# Side-chain and backbone recognition of N-acetylglutamate synthase by a minibinder

A surface rich in alanine poses an awkward chemical problem: its methyl groups offer little to grip, so a partner must fit closely and make use of whatever polar groups lie nearby. The site considered here, on a GNAT-family N-acetylglutamate synthase from Gammaproteobacteria, is largely helical and mixes alanines with valine, methionine, small hydroxyl-bearing residues and acidic side chains.

The target sequence is: MNAPRPARMADASEIARLAGELGYPVDAATMVARLEALAADPRQCVCVIDREGALGGWIAVARRLSLEGGERVEITGLVVDSTVRRGGVGRSLAAAAEAWAREQGVGLVLVRSNVQRRASHPFYEGLGYVRNKSQHVYTRHLG

The starting design, a 64-residue minibinder, is: SKEEYRKDLKKGKKLIKQITEIFAKQGKPIIKGKFKQDKNGRPYVYVVAKDPKTGKKVEITVYL

Predicted complex (target, then binder):
Amino acid sequence: MNAPRPARMADASEIARLAGELGYPVDAATMVARLEALAADPRQCVCVIDREGALGGWIAVARRLSLEGGERVEITGLVVDSTVRRGGVGRSLAAAAEAWAREQGVGLVLVRSNVQRRASHPFYEGLGYVRNKSQHVYTRHLG
Amino acid sequence: SKEEYRKDLKKGKKLIKQITEIFAKQGKPIIKGKFKQDKNGRPYVYVVAKDPKTGKKVEITVYL
Repeated sequence: MNAPRPARMADASEIARLAGELGYPVDAATMVARLEALAADPRQCVCVIDREGALGGWIAVARRLSLEGGERVEITGLVVDSTVRRGGVGRSLAAAAEAWAREQGVGLVLVRSNVQRRASHPFYEGLGYVRNKSQHVYTRHLG
Repeated sequence: SKEEYRKDLKKGKKLIKQITEIFAKQGKPIIKGKFKQDKNGRPYVYVVAKDPKTGKKVEITVYL
């Protein structure tokens, strides 16, 4: 398995493909624009793992500052290609996120896992993450 | 094969157009767009965006 590396603009089509497998359809051109914006933001990082001319997975992380909680790094997305599961790709990507958090001087990493994705719970627990709380997400579209 | 090349070229032209439209909405004009193949025959597009705030060019490669 290849080591994780920073995402590049060239990865946009594969990153989009993997996002679609997770249920978030997005075209490659939109992903190019998102990656370009993320590359300009030093508080965000995307890492990927190469696999046979494609990607085996990606992880997106953001350094967050809140008034009540201070600094933390949040895993905002983690996708592993379904054909390479059980190969340690997800574990390797999570380790890269934690290493990045240390480089940022941040000692807390968190993730908001969709409670309906039951496979996520044993994965994060196996990495030493502790379940903390459940939250509702409320949205409002502004006209 | 010639069929695969033509399919990739159509995909590449479409991708360049889509990138151009999105970046134009963001005020970042695409000033160059080309379909290419790398040394292994893998198809990609090469586009250059200009950041109007800084005047800097951003070279973007995207594999199909």

All structures and outcomes here are computed rather than measured, and real binding may differ.

In the starting model, binder helix 1 lays Leu15, Ile19, Ile22 and Phe23 along the target helix that carries Ala28 to Glu36, and binder Lys28 forms a salt bridge with that glutamate. On binder strand 3, Thr61 and Tyr63 hydrogen-bond to target Ala10, backbone to backbone, while Ile60 and Val62 meet target Met9 and Val32, respectively. Each trial makes its substitutions in the running best, the highest-ranked binder so far.

## Helix 1 and the surroundings of target Glu36

Trial 1 introduces p.Gln18Pro + p.Ile19Met, and predicted affinity decreases. Originally binder Gln18 grazes target Asp27 and Ala29, and binder Ile19 rests against Ala29. The variant cannot be placed reliably, so its contacts are unknown. Proline lacks the amide hydrogen that a helix needs and may distort this one, although its effect cannot be separated from that of methionine. The starting design is retained.

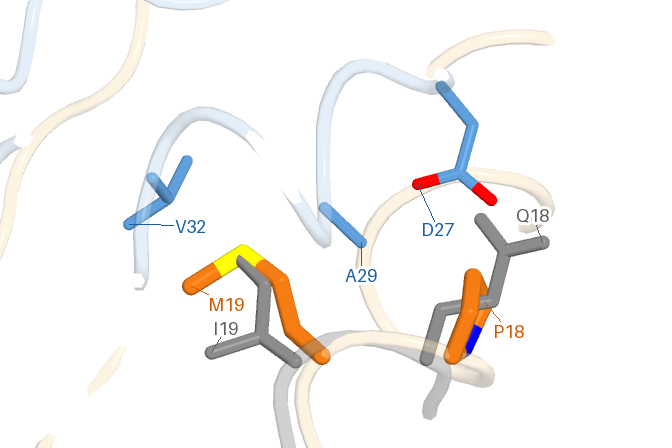
Binder p.Gln18Pro + p.Ile19Met near target Asp27, Ala29 and Val32, with old side chains in gray, new ones in orange and target residues in blue. Only one of the repeated predictions is pictured each time, with dashes for its possible hydrogen bonds; some don't hold up in repeat predictions, and the text doesn't count them.

In trial 2, p.Ile22Val + p.Phe23Tyr ranks higher and becomes the running best. Binder Val22 keeps isoleucine's contact with target Ala29 but, in this model, loses Thr30. Binder Tyr23 covers target Val32, Ala33 and Glu36 as phenylalanine does, and adds a hydrogen bond to Glu36. A hydroxyl that serves the carboxylate while the ring stays on nonpolar surface is a plausible source of the gain, though the two substitutions are not tested apart.

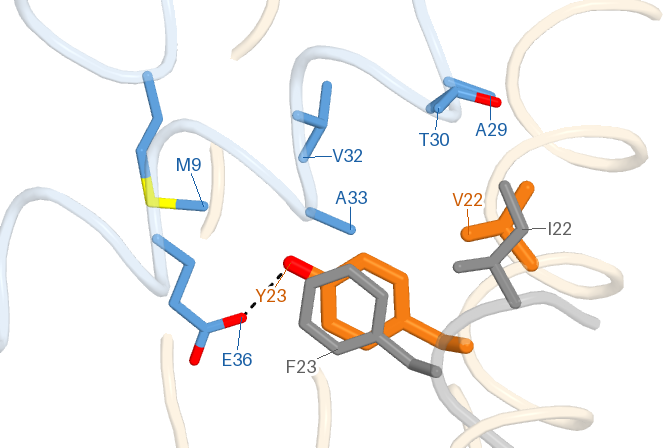
Binder p.Ile22Val + p.Phe23Tyr with target Met9, Ala29, Thr30, Val32, Ala33 and Glu36.

The substitutions of trial 3, p.Val58Lys + p.Leu64Arg, are disfavored by the calculation and are dropped. Binder Val58 only brushes target Glu36, whereas lysine lies against it and forms a salt bridge. Binder position 64 remains at the fringe of target Ser13. These contacts do not explain the decline, but an exposed ion pair need not repay the cost of taking water from its charges.

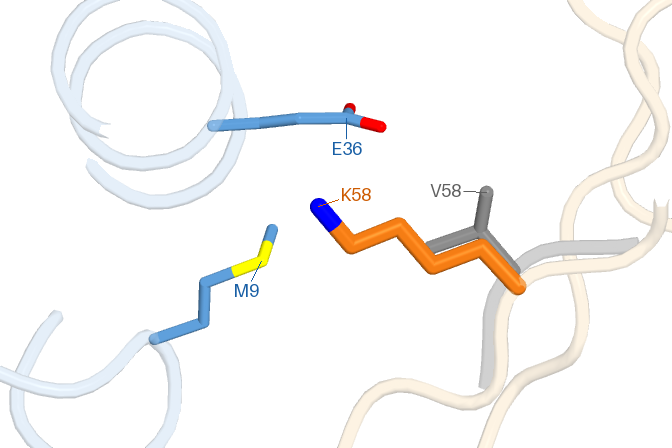
Binder p.Val58Lys beside target Met9 and Glu36.

With p.Ile19Val + p.Val22Gln + p.Tyr63Met in trial 4, predicted affinity decreases sharply, and the running best stands. Binder Ile19 and Val22 both contact target Ala29 beforehand, while binder Tyr63 lies over target Ala10 and uses its backbone to bond with Ala10 and Ser13. No dependable arrangement emerges for the variant. The helix and strand contacts may both be weakened, but no single substitution can be blamed.

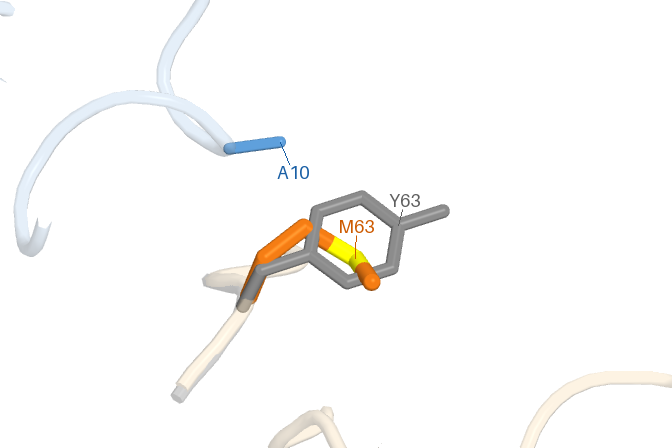
Binder p.Tyr63Met beside target Ala10.

Trial 5 tests p.Lys13Arg + p.Ala49Arg, and predicted affinity increases, so both are carried forward. Binder position 13 has no persistent target contact with either residue. On binder strand 2, Ala49 likewise has none, but arginine forms a salt bridge with target Glu36. Its length and its guanidinium group suit a carboxylate, making it the likelier contributor. Comparison with trial 3 suggests that the placement of a positive charge matters as well as its presence.

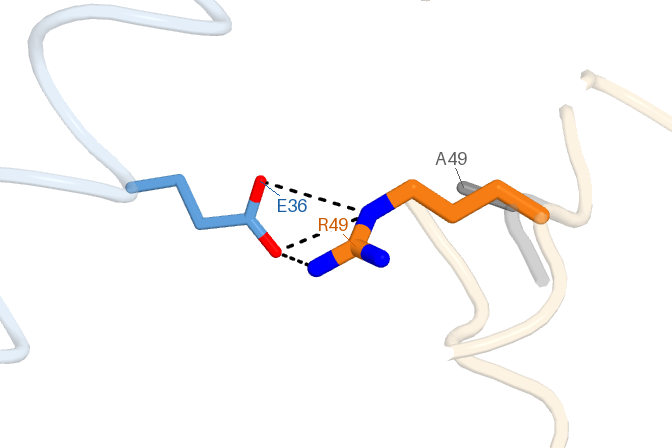
Binder p.Ala49Arg beside target Glu36.

## Strand 3 and the nonpolar surface around target Val32

In trial 6, p.Phe35Tyr + p.Val62Ile ranks lower and is set aside. Binder position 35 makes no lasting contact before or after, and binder Ile62 meets target Val32 just as valine does. The extra carbon may crowd a close fit, or the tyrosine may affect the binder's own fold; the contacts do not decide the matter.

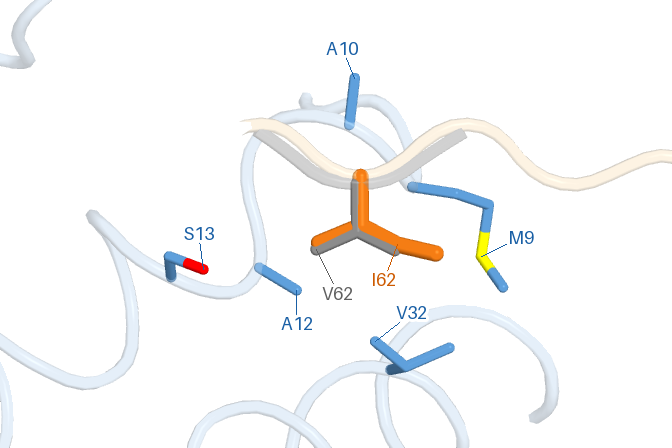
Binder p.Val62Ile among target Met9, Ala10, Ala12, Ser13 and Val32.

Trial 7, p.Glu4Gln + p.Thr61Pro, leaves the ranking essentially unchanged and is not adopted. Binder position 4 stays out of the interface, and Pro61 preserves threonine's backbone hydrogen bond with target Ala10. Proline cannot donate such a bond, but its carbonyl can accept one, which probably explains why it is tolerated.

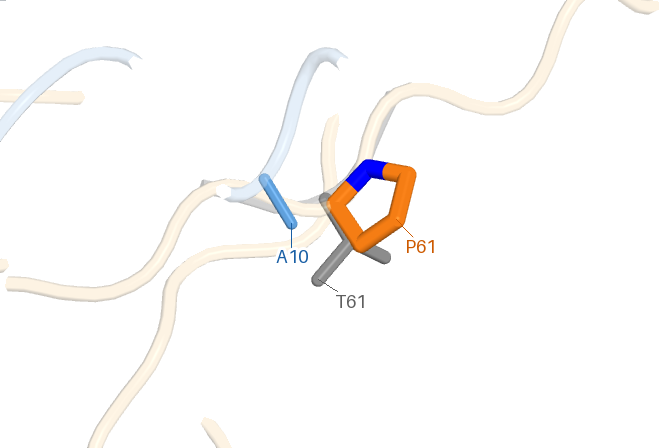
Binder p.Thr61Pro beside target Ala10.

The pair p.Arg49Lys + p.Val62Tyr in trial 8 is strongly disfavored by the calculation and is discarded. In the running best, binder Arg49 pairs with target Glu36 and binder Val62 fits against target Val32, whereas the variant has no trustworthy placement. Lysine keeps the charge but has less reach, and tyrosine may be too bulky for the space that valine occupies. Either could contribute.

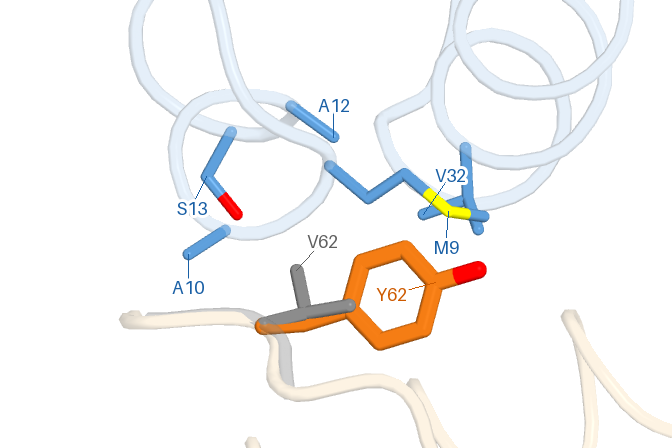
Binder p.Val62Tyr, with the variant laid onto the earlier design's pose, among target Met9, Ala10, Ala12, Ser13 and Val32.

Trial 9 brings p.Ile19Trp + p.Val22Leu, which ranks far lower and is not kept. The original binder residues both sit against target Ala29, and with their replacements the position of the binder becomes uncertain. Alanine lets helices approach closely, so larger side chains could force them apart. Size cannot be the only consideration, since trial 4 also ranks far lower with a smaller residue at position 19.

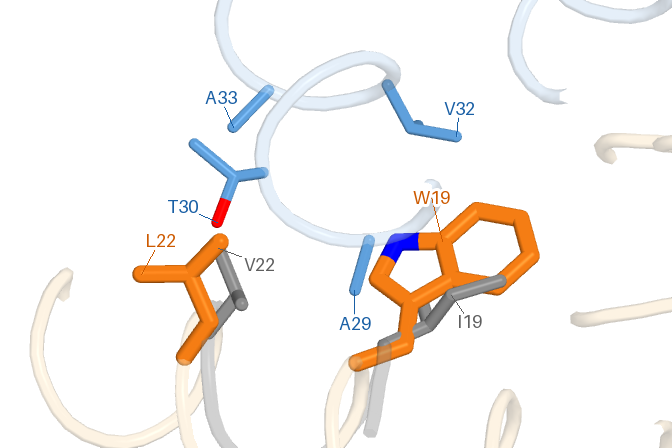
Binder p.Ile19Trp + p.Val22Leu with target Ala29, Thr30, Val32 and Ala33.

In trial 10, p.Lys14Glu + p.Val47Leu + p.Thr61Pro is favored by the calculation and gives a new running best. Binder positions 14 and 47 have no stable target contact in either form, Pro61 keeps the backbone bond to target Ala10, and binder Leu15 eases away from target Ala29. The contacts offer no clear reason for the gain. Because the proline accompanies no change in trial 7, an indirect effect of Glu14 or Leu47 on the binder's fold is a reasonable but untested inference.

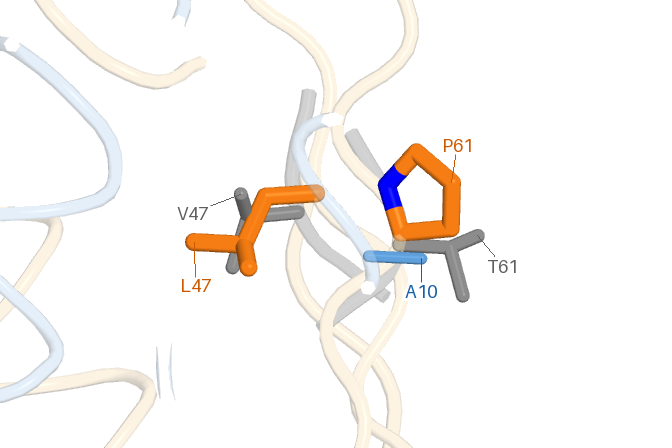
Binder p.Val47Leu + p.Thr61Pro with target Ala10.

## The face opposite target Ala29 and Glu36

For p.Gln18Glu + p.Val22Arg, in trial 11, predicted affinity decreases greatly, and neither substitution is kept. Binder position 18 remains marginal to target Ala29. Binder Val22 lies against target Ala29 and Thr30 in the running best; arginine leaves Ala29, forms a salt bridge with Asp27, hydrogen-bonds to Thr30 and lies along Thr30 and Ala33. These additions may fail to replace a compact nonpolar fit, or binder Glu18 may be repelled by target Asp27.

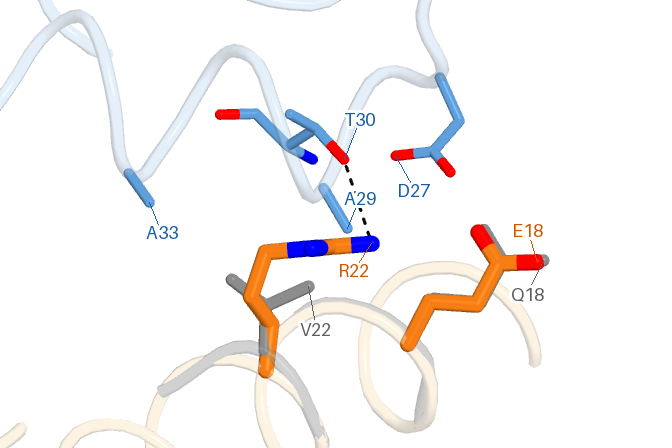
Binder p.Gln18Glu + p.Val22Arg with target Asp27, Ala29, Thr30 and Ala33.

Trial 12 combines p.Leu15Ile + p.Arg49Thr and ranks much lower, leaving the running best in place. Binder position 15 loses its faint contacts with target Ser13, Ala28 and Ala29, and binder Ile19 parts from target Val32. Threonine, short and neutral, gives up the salt bridge to target Glu36. Binder Lys28 pairs with that glutamate instead, as it does in the starting design, but this apparently cannot offset the losses.

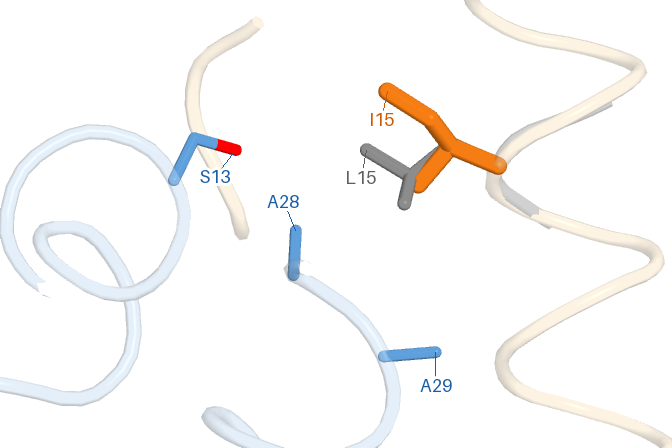
Binder p.Leu15Ile near target Ser13, Ala28 and Ala29.

## The strand edge and the polar contacts

In trial 13, p.Val62Pro + p.Tyr63Lys is heavily disfavored by the calculation and is rejected. Binder position 62 loses target Val32, and position 63 loses target Ala10 and Ser13. Binder Pro61 also separates from target Ala10, and binder Arg42 from target Gly53. New contacts, of binder Leu15 with target Ala29 and binder Ile60 with target Glu36, suggest a shifted pose. Proline at 62 may bend the strand, while lysine removes the ring that covers target Ala10.

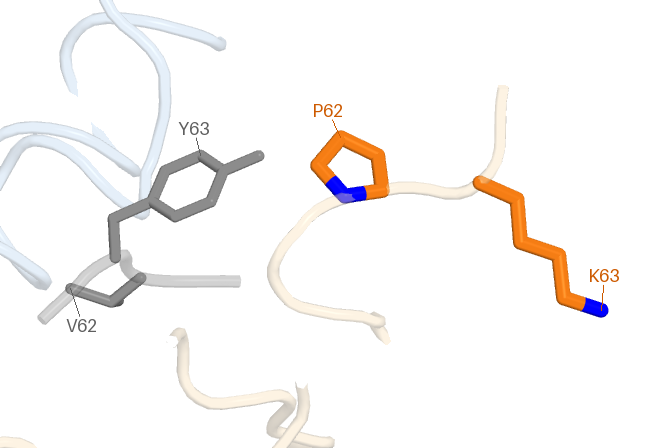
Binder p.Val62Pro + p.Tyr63Lys, with the old binder laid onto the new pose and no target residue close enough to be drawn.

With p.Ile31Leu + p.Glu59Asp in trial 14, predicted affinity is about the same, and the running best is unchanged. Binder position 31 makes no sustained target contact, and either acid at position 59 only skims target Met9. Conservative substitutions at the periphery appear to matter little here.

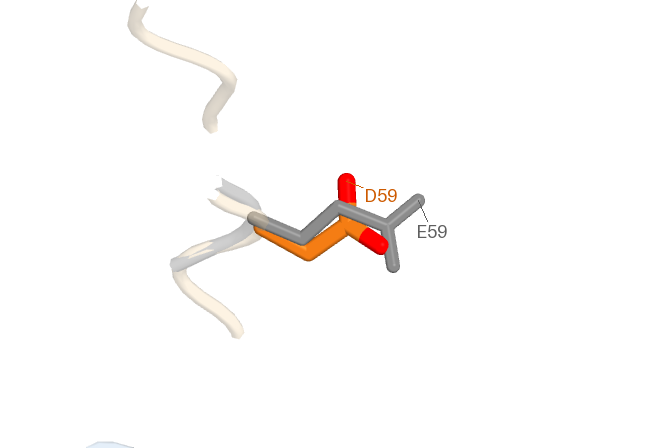
Binder p.Glu59Asp, with no target residue close enough to be drawn.

Trial 15, p.Lys7Arg + p.Glu59Asp, ranks roughly level with the running best and is not carried forward. Binder position 7 keeps its charge and stays clear of the interface, while Asp59 again makes only glancing contact with target Met9. This supports the view that the length of this acidic side chain is unimportant.

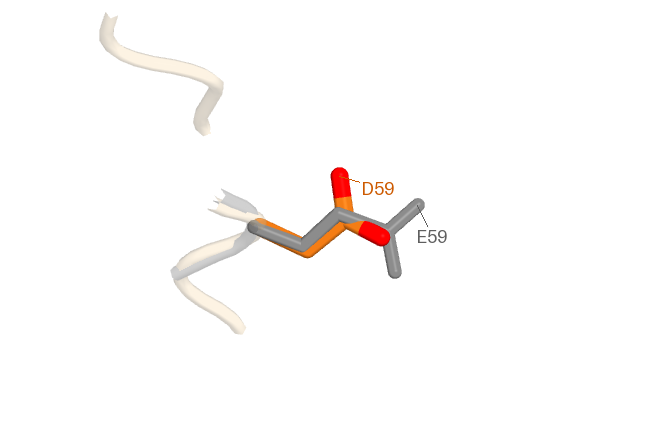
The binder around p.Glu59Asp, with no target residue within drawing range.

In trial 16, p.Tyr23Asn + p.Gln26Leu + p.Arg49His ranks far lower and is not retained. Binder Asn23 loses all of tyrosine's contacts with target Val32, Ala33 and Glu36, while binder position 26 still scarcely reaches Ala33. Binder His49 touches and hydrogen-bonds to target Glu36, but the salt bridge is gone, as expected for a mostly neutral side chain. Loss of the ring and of the charge probably both contribute.

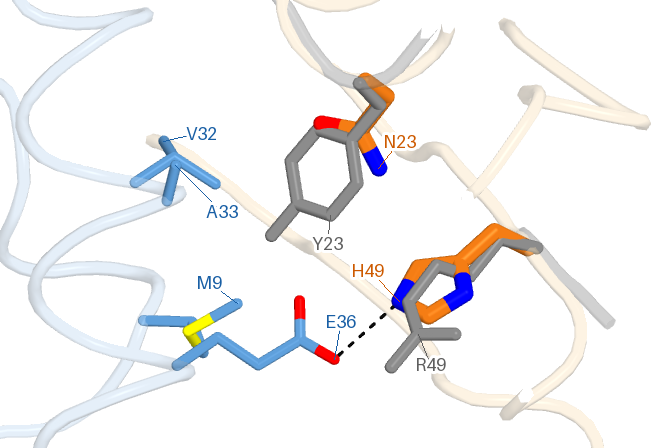
Binder p.Tyr23Asn + p.Arg49His with target Met9, Val32, Ala33 and Glu36.

## The interface as a whole

The best design overall comes from trial 10 and carries p.Lys13Arg + p.Lys14Glu + p.Ile22Val + p.Phe23Tyr + p.Val47Leu + p.Ala49Arg + p.Thr61Pro. It ranks far higher than the start, and its interface is predicted with confidence.

Its sequence is: SKEEYRKDLKKGRELIKQITEVYAKQGKPIIKGKFKQDKNGRPYVYLVRKDPKTGKKVEIPVYL

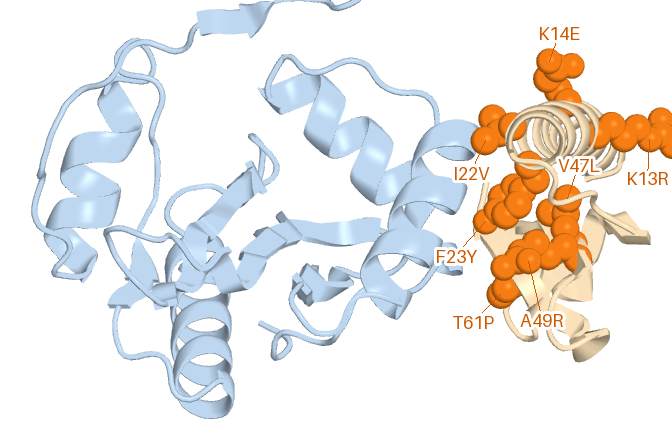
The whole final complex, with the target in pale blue, the binder in pale orange and side chains that differ from the start as orange spheres.

The predictions favor a binder that meets target Ala29, Thr30 and Val32 with compact, branched nonpolar side chains, here Ile19 and Val22. At target Glu36 they favor binder Tyr23, which joins aromatic coverage to a hydrogen bond, together with a salt bridge from binder Arg49. Along strand 3, the preferred design keeps Ile60 against target Met9, Val62 against target Val32, and the backbones of Pro61 and Tyr63 bonded to target Ala10. Binder Arg42 adds a hydrogen bond to the backbone of target Gly53, although neither it nor Ile60 is varied.

The calculation disfavors designs with longer or polar residues at binder position 22, replacements for Ile19, Val62 or Tyr63, proline at 18 or 62, or loss of the ring at 23 or the arginine at 49. Since the substitutions come in groups, each preference remains an inference. Taken together, the predictions favor close nonpolar fit and intact backbone pairing over simply adding salt bridges.